Designing a nanobody against a DUF4325 domain-containing protein

The target is a DUF4325 domain-containing protein from Alphaproteobacteria: MVEVNLAKATKGGSINNLSGKDRGIAVRRFLKIDEYDSSKEVVHVRVPDDMDVITPSFFQGLFSQSIVKLGGKDGFVNQYKFHANAELMKWINRGIDRSLMKRTALD

The starting nanobody, numbered sequentially rather than by an antibody scheme: QLQLVESGGGLVQAGGSLRLSCTASGSYYAMGWFRQGPGKEREFVAYIFSDDGSTYYADSVKGRFTISRDNAKNTLYLQMNSLKSEDTAVYYCAADANGNTSGRLVWGKGTRVTVSS

Modelled complex:
């Protein structure tokens, strides 16, 4: 079982929202998300309850490549299990849906 | 850094309408509106993407509020109809700015909306 905590993307707690596609790409590199995609290990992603927003652009930077590599939404959610409060889950689902759109060419 | 300037807040009777505006000084992936009512935490209202114009709304405002944009003016609008006392809040424009290195949404200073019963 692999666990990833998005608290590591909060600059020691000084950021309570996550935005920006470039920031998502940087966090992807820092957390080595590509390695989990390759290994096909189930990943538990913890999202701190005090985080107020995760924008779809940030989510795209962090996970759009994983969604493609894993064969779309179903493959992605089979491998990535999110642990977040109800409000944050709404943002996560918007990010997944946005990452599936064909018209995000300049992501 | 991208700058956001809101306008259009004011006092309105319940059942009335109001339109908020927010002008952005730069480019963005998406923009939206959040609000903070008395004694409440800031909550999501509506969001629009710059590339295809797709929108998302909080359940509490669906069917009453419409988010839209004028690309030539780089301006975001929130048309608020059938206003209720529960809509009383400071409304904030927010942007997910292109090239933002801070990792945070850009926020306007807010515009106050008061709905009298």
């Amino acid at each position: 079982m692999v666990e990833v905590n998005l608290a590591k993307a909060t600059k020691g707690g000084s950021i309570n929202n996550l935005s920006g596609k470039d920031r998502g790409i940087a966090v992807r590199r820092f957390l080595k998300i590509d390695e989990y995609d390759s290994s096909k290990e189930v990943v538990h992603v913890r999202v701190p309850d005090d985080m107020d927003v995760i924008t779809p652009s940030f989510f795209q930077g962090l996970f759009s490549q994983s969604i493609v590599k894993l064969g779309g939404k179903d493959g992605f959610v089979n491998q990535y299990k999110f642990h977040a409060n109800a409000e944050l889950m709404k943002w996560i689902n918007r990010g997944i849906d946005r990452s599936l759109m064909k018209r995000t060419a300049l992501d | 850094q991208l700058q956001l300037v809101e306008s259009g807040g004011g006092l309105v009777q319940a059942g009335g309408s109001l339109r908020l505006s927010c002008t952005a000084s730069g480019s963005y992936y998406a923009m939206g509106w959040f609000r903070q009512g008395p004694g409440k935490e800031r909550e999501f209202v509506a969001y629009i993407f710059s590339d295809d114009g797709s929108t998302y709304y909080a359940d509490s405002v669906k069917g009453r509020f419409t988010i839209s944009r004028d690309n030539a003016k780089n301006t975001l609008y929130l048309q608020m109809n059938s206003l209720k006392s529960e809509d009383t809040a400071v409304y904030y424009c927010a942007a997910d700015a292109n090239g933002n290195t801070s990792g945070r949404l850009v926020w306007g200073k807010g515009t106050r909306v008061t709905v009298s019963s």

All structures and binding effects described here come from prediction, not from measurement.

1. Q: What does F49Y do in the nanobody's second binding loop, CDR2? A: The variant is predicted to bind more weakly than the starting design, which remains the current lead. Binder F49 rests against target P56 and R98. Tyrosine keeps the ring and adds only a hydroxyl, but the variant cannot be placed reliably on the target, so its contacts offer no explanation.

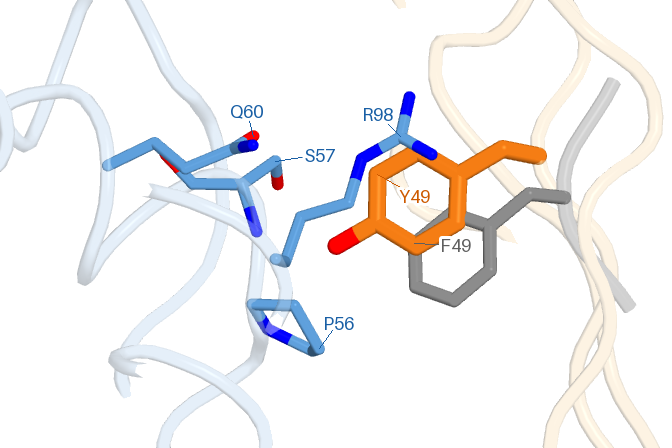
Binder F49Y, with the old side chain in gray, the new one in orange and target P56, S57, Q60 and R98 in blue. These views use one predicted model apiece and draw its polar contacts as dashes; the discussion ignores those that don't recur across predictions.

2. Q: How does D51S, in the same loop, fare? A: Predicted affinity is lower. Binder D51 forms a salt bridge with R98 on a target helix. The serine variant's position is uncertain, but a short, neutral side chain cannot supply that charge pairing, which probably accounts for the loss.

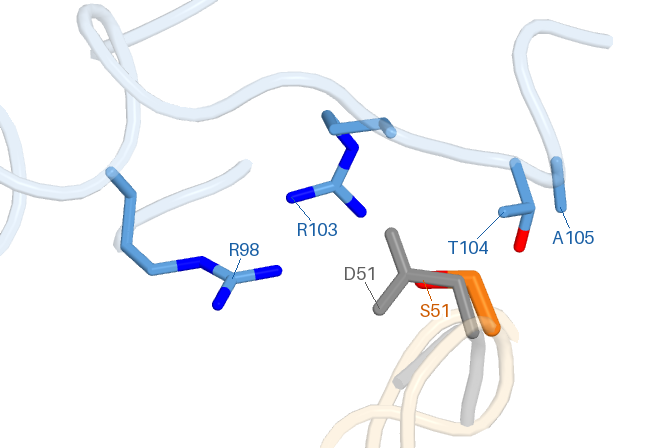
Binder D51S beside target R98, R103, T104 and A105.

3. Q: What happens when F49L and Y56T are made together? A: The calculation disfavors the pair. In the current lead, binder F49 lies against target P56 and R98, while Y56, at the far end of CDR2, only grazes target R94 and D97. Both aromatic rings give way to smaller side chains, and no dependable binding geometry emerges. Lost packing is plausible, though neither mutation can be blamed separately.

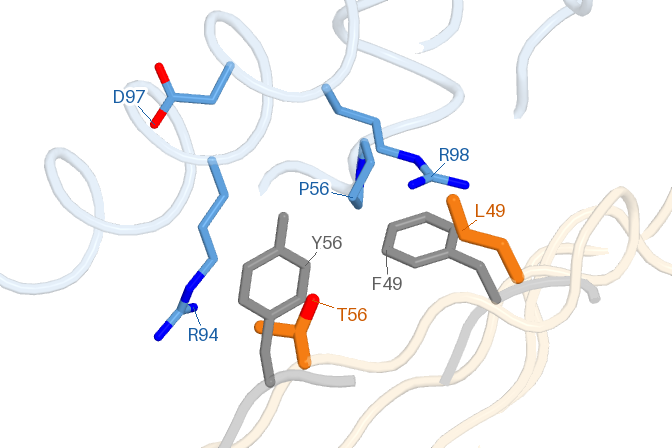
Binder F49L and Y56T with target P56, R94, D97 and R98.

4. Q: What is the effect of D96Y in CDR3? A: It is expected to hurt binding severely. Binder D96 hydrogen-bonds to the backbone of target G20 and to target T55 and S57, and also presses against T55. A compact carboxylate suits this cluster of hydrogen-bond donors. The variant has no reliable placement, and a bulky tyrosine probably cannot reproduce the network.

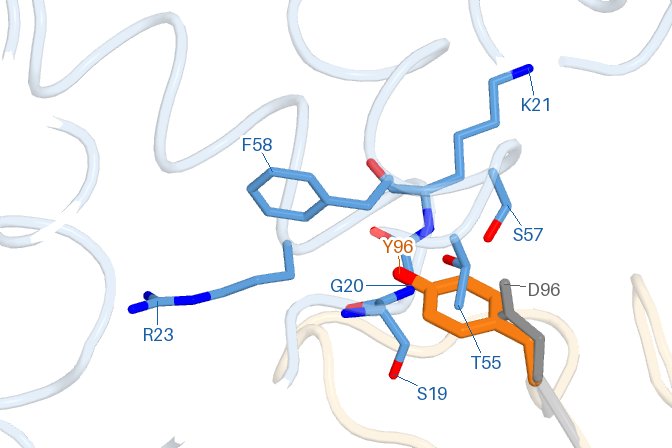
Binder D96Y laid onto the earlier design's pose, near target G20, K21, T55 and S57.

5. Q: How does the design respond to Y29K in CDR1? A: Predicted affinity is much lower. The ring of binder Y29 sits against target K21 and S57. Lysine removes that flat surface and could bring a positive charge close to target K21. Either change may matter, but the new contacts cannot be modelled with confidence.

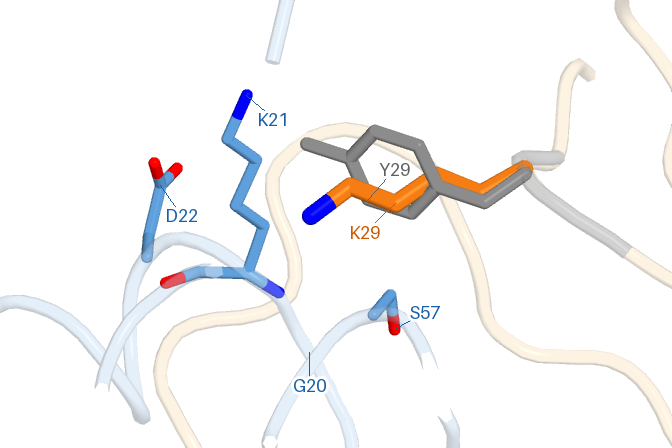
Binder Y29K overlaid on the earlier pose, with target G20, K21, D22 and S57.

6. Q: What about Y29T at the same position? A: This variant is also predicted to bind far more weakly, and its docking is uncertain. Threonine is neutral, so charge repulsion cannot explain both results. The likelier common cause is loss of the broad ring that covers target K21 and S57.

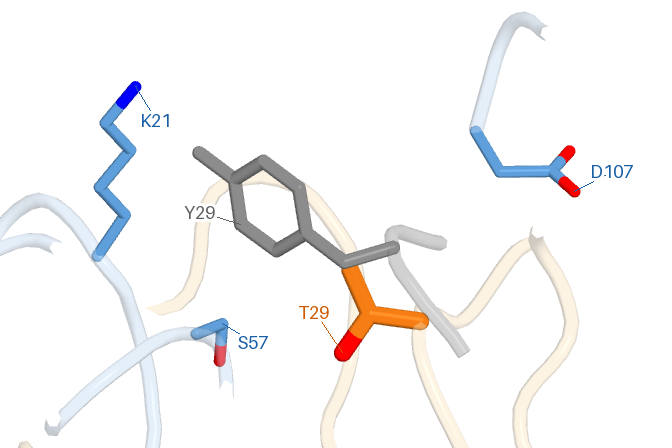
Binder Y29T with target K21, S57 and D107.

7. Q: What follows from D96N, which turns an acid into an amide? A: The calculation strongly disfavors it, and no trustworthy complex results. Asparagine is about the size of aspartate, but it lacks the charge and replaces an accepting oxygen with a donor group. This suggests that the site formed by target G20, T55 and S57 needs the carboxylate's chemistry as well as its shape.

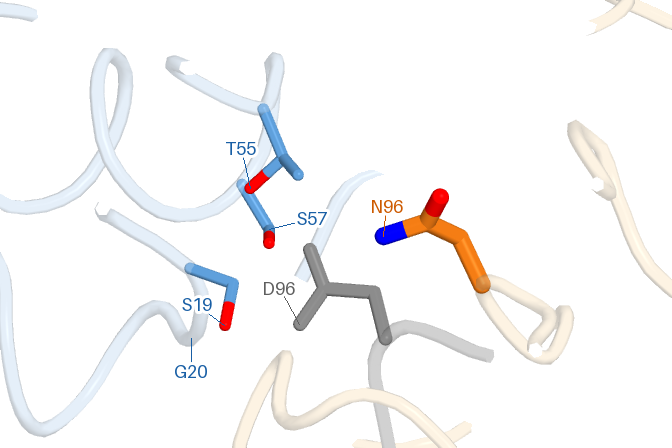
Binder D96N among target S19, G20, T55 and S57.

8. Q: How does Y47S, just before CDR2, compare with the current lead? A: Its predicted affinity is lower. Binder Y47 only brushes target T55 and P56, and the variant's placement is unresolved, so direct contacts explain little. The ring may help shape the nanobody's binding face in a way that serine cannot.

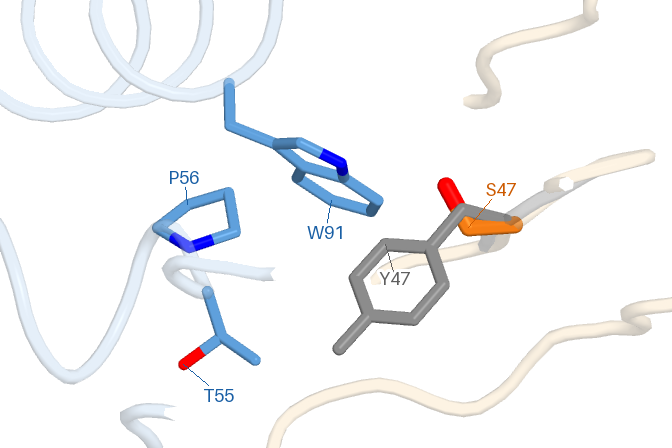
Binder Y47S superimposed on the earlier pose, with target T55, P56 and W91.

9. Q: What do R104K and L105I do together in CDR3? A: They are expected to hurt binding. Binder R104 hydrogen-bonds to the backbone of target S14 and leans on I15, while binder L105 nestles against target S19, V53 and T55. Both backbones bond to target S19, and that of L105 also bonds to N17. The mutations preserve charge and hydrophobicity, so altered shape may be responsible, but the new geometry is uncertain and their effects cannot be separated.

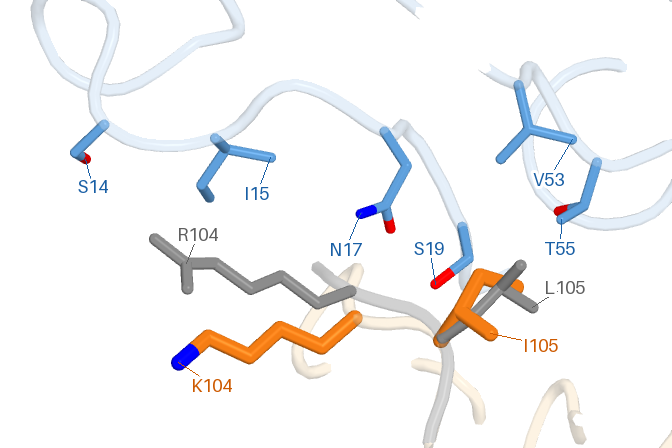
Binder R104K and L105I laid onto the earlier pose, with target S14, I15, N17, S19, V53 and T55.

10. Q: What does G103H change? A: The variant is predicted to bind more weakly. Binder G103, in CDR3, makes a backbone-to-backbone hydrogen bond with target S19. Glycine allows close approach and unusual backbone angles, either of which histidine could compromise. Without a reliable model of the bound variant, this remains an inference.

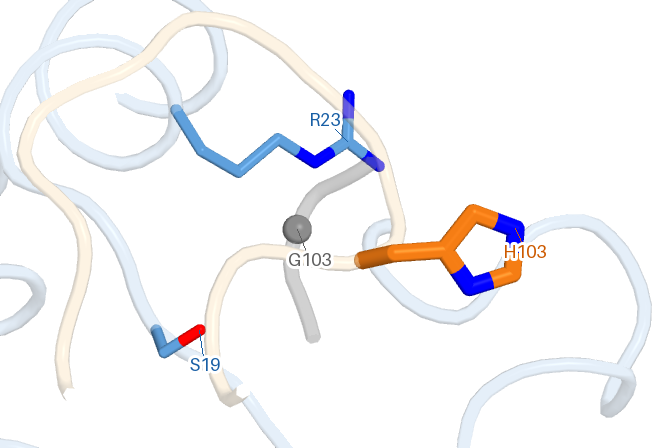
Binder G103H overlaid on the earlier pose, beside target S19 and R23.

11. Q: How does D96S fare? A: Predicted affinity falls sharply, and the binding geometry is unsettled. Serine can form hydrogen bonds, but it is probably too short to link target G20, T55 and S57 as aspartate does. Large, similar-sized and small neutral replacements all do badly here, which points to the carboxylate itself.

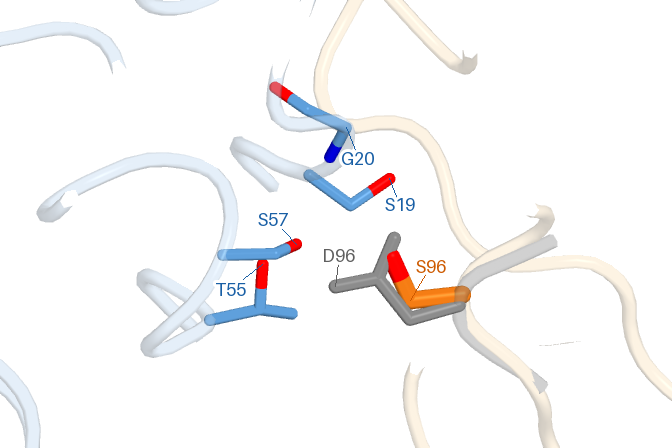
Binder D96S placed on the earlier pose, with target S19, G20, T55 and S57.

12. Q: What is the result of G103Y? A: The calculation disfavors it and gives no firm placement. Like histidine, tyrosine adds a ring where the binder's backbone meets target S19. Both results fit a need for little bulk or for glycine's flexibility, although neither tests a small side chain.

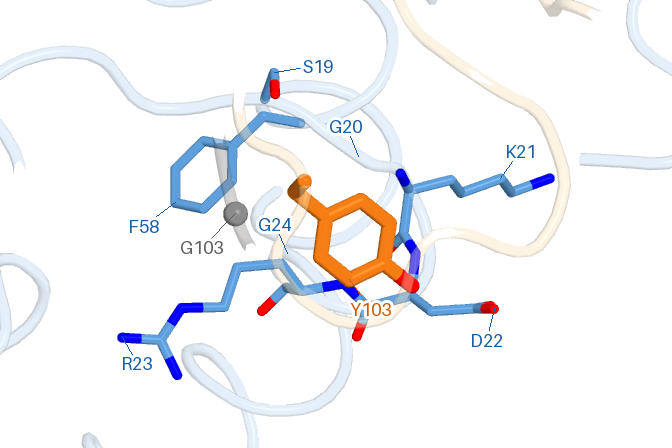
Binder G103Y superimposed on the earlier pose, near target S19, G20, R23 and F58.

13. Q: What does R104T do? A: The variant is predicted to bind much more tightly and becomes the current lead. Binder T104 gives up arginine's hydrogen bond to the backbone of target S14, but keeps the contact with I15 and its own backbone bond to S19. It also gains packing against target N17, and elsewhere binder Y47 now meets target W91. A short, branched side chain may fit this target loop more closely and let the wider binding face settle, outweighing the lost bond.

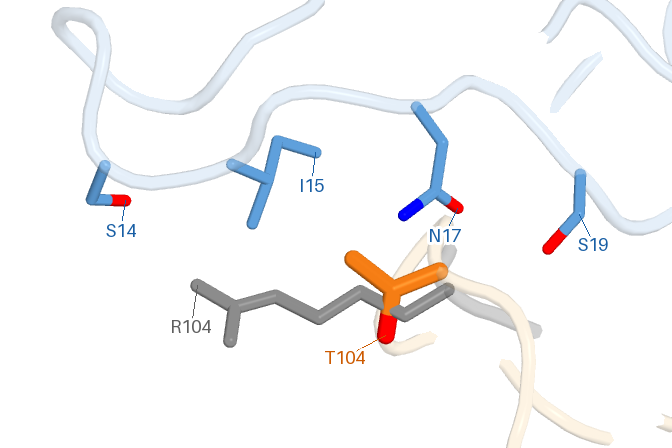
Binder R104T with target S14, I15, N17 and S19.

14. Q: How does the current lead respond to F49Y with Y56E? A: Predicted affinity is higher, and both mutations are carried forward. Binder Y49 keeps the ring's contacts with target P56 and R98. Binder Y56 by now rests against target R94, and E56 preserves that contact while adding a salt bridge to it. An acid suits this arginine-bearing helix, making the bridge a plausible cause. However, F49Y alone was disfavored in a different background, so neither mutation's share is isolated here.

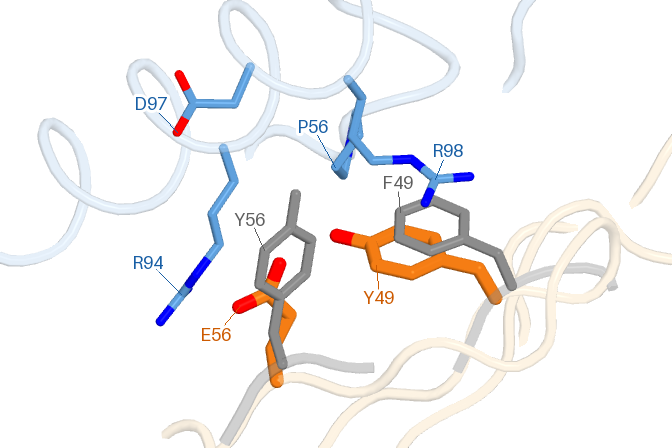
Binder F49Y and Y56E beside target P56, R94, D97 and R98.

15. Q: What happens when the reversion Y49F is combined with D96S? A: The pair is strongly disfavored by the calculation, with no dependable bound arrangement. Phenylalanine retains a ring that could lie against target P56 and R98, whereas serine removes the carboxylate that bonds to target G20, T55 and S57. D96S is the likelier culprit, given its large predicted cost on its own in the starting design.

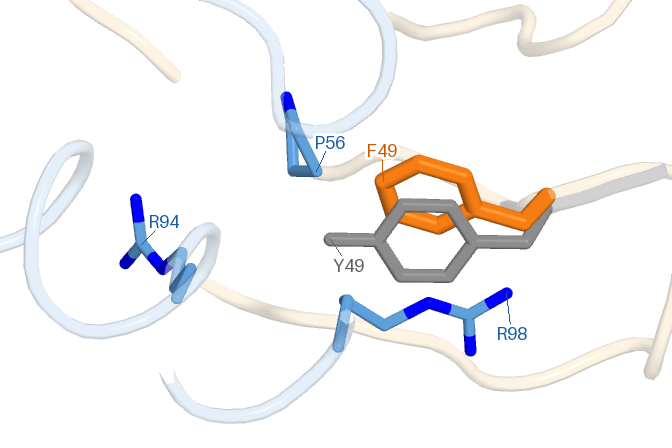
Binder Y49F laid onto the earlier pose, with target P56, R94 and R98.

16. Q: What is the effect of N98K in CDR3? A: It is expected to help binding, and the variant becomes the current lead. Neither asparagine nor lysine at binder position 98 makes a persistent contact with the target, so contacts do not explain the gain. An indirect effect on the loop's shape is possible.

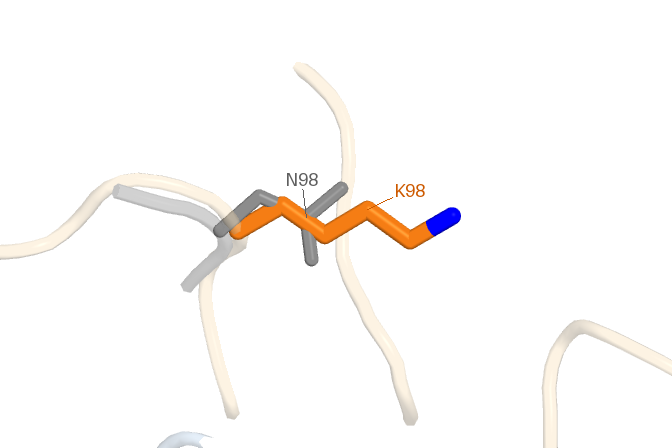
Binder N98K, with no target residue close enough to be drawn.

17. Q: How do Y47R and E56M fare together? A: Predicted affinity is far lower. In the current lead, binder Y47 lies against target W91, and binder E56 both touches and forms a salt bridge with target R94. Methionine cannot keep that charge pair, while arginine replaces an aromatic ring with a positive charge near an already basic helix. Either could contribute, and the variant's position is too uncertain to say more.

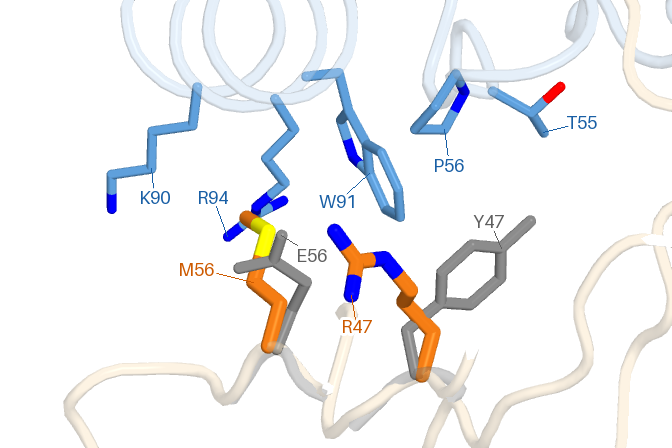
Binder Y47R and E56M overlaid on the earlier pose, with target T55, P56, K90, W91 and R94.

18. Q: What does Y29D do? A: The variant is predicted to bind more weakly, so tyrosine stays. Where binder Y29 covers target K21 and S57, D29 only skims S57. An acid could in principle pair with target K21, but no such salt bridge appears. Together with the lysine and threonine results, this suggests that the position depends on the ring's reach and surface.

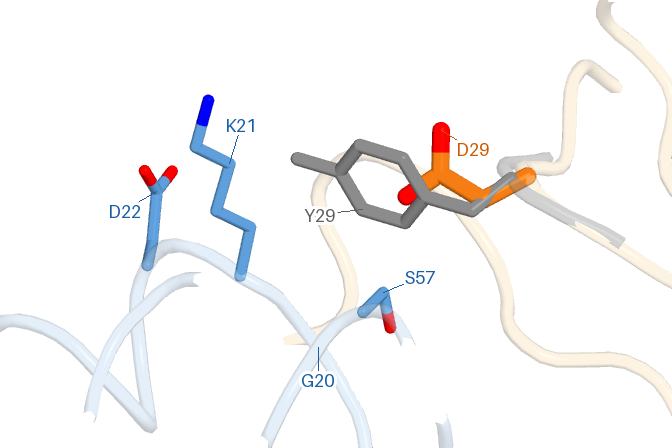
Binder Y29D with target G20, K21, D22 and S57.

The best design overall carries F49Y, Y56E, N98K and R104T. Its interface is modelled with confidence, and it is predicted to bind much more tightly than the starting nanobody.

Its sequence is: QLQLVESGGGLVQAGGSLRLSCTASGSYYAMGWFRQGPGKEREFVAYIYSDDGSTEYADSVKGRFTISRDNAKNTLYLQMNSLKSEDTAVYYCAADAKGNTSGTLVWGKGTRVTVSS

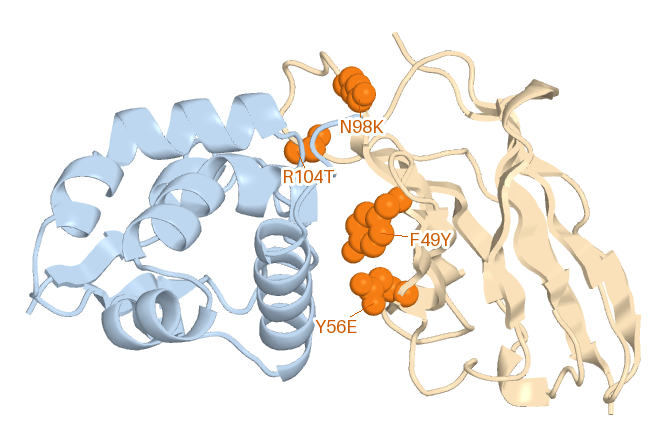
The whole final complex, with the target in pale blue, the binder in pale orange and the side chains that differ from the start as orange spheres.

Against this target, the predictions favor aspartate at binder position 96, bonding to target G20, T55 and S57, and an aromatic ring at binder position 29, covering target K21 and S57. Along the target loop around S19, they favor close backbone pairing, with glycine at binder position 103, compact threonine at 104 and leucine at 105, although that leucine was only changed as part of a pair.

Facing the target helix that bears W91, R94 and R98, the predictions favor rings for packing and acids for the arginines. Binder F34, F44 and Y47 gather around target W91, and binder Y49 lies against target P56 and R98. Binder D51 and D52 pair with target R98, which also takes a hydrogen bond from binder S54, while binder E56 pairs with target R94. The final model also links binder R42 to target D52 and the backbone of binder S102 to target K11, though no variant tests either contact. Lysine at binder position 98 is favored without an evident contact.

The predictions argue against neutral replacements for binder D96, non-aromatic residues at position 29, bulky rings at 103, and changes that strip the rings or acids facing the target helix. Even similar side chains can be costly, as D96N shows, and a mutation disfavored alone, such as F49Y, can still belong to a favored combination.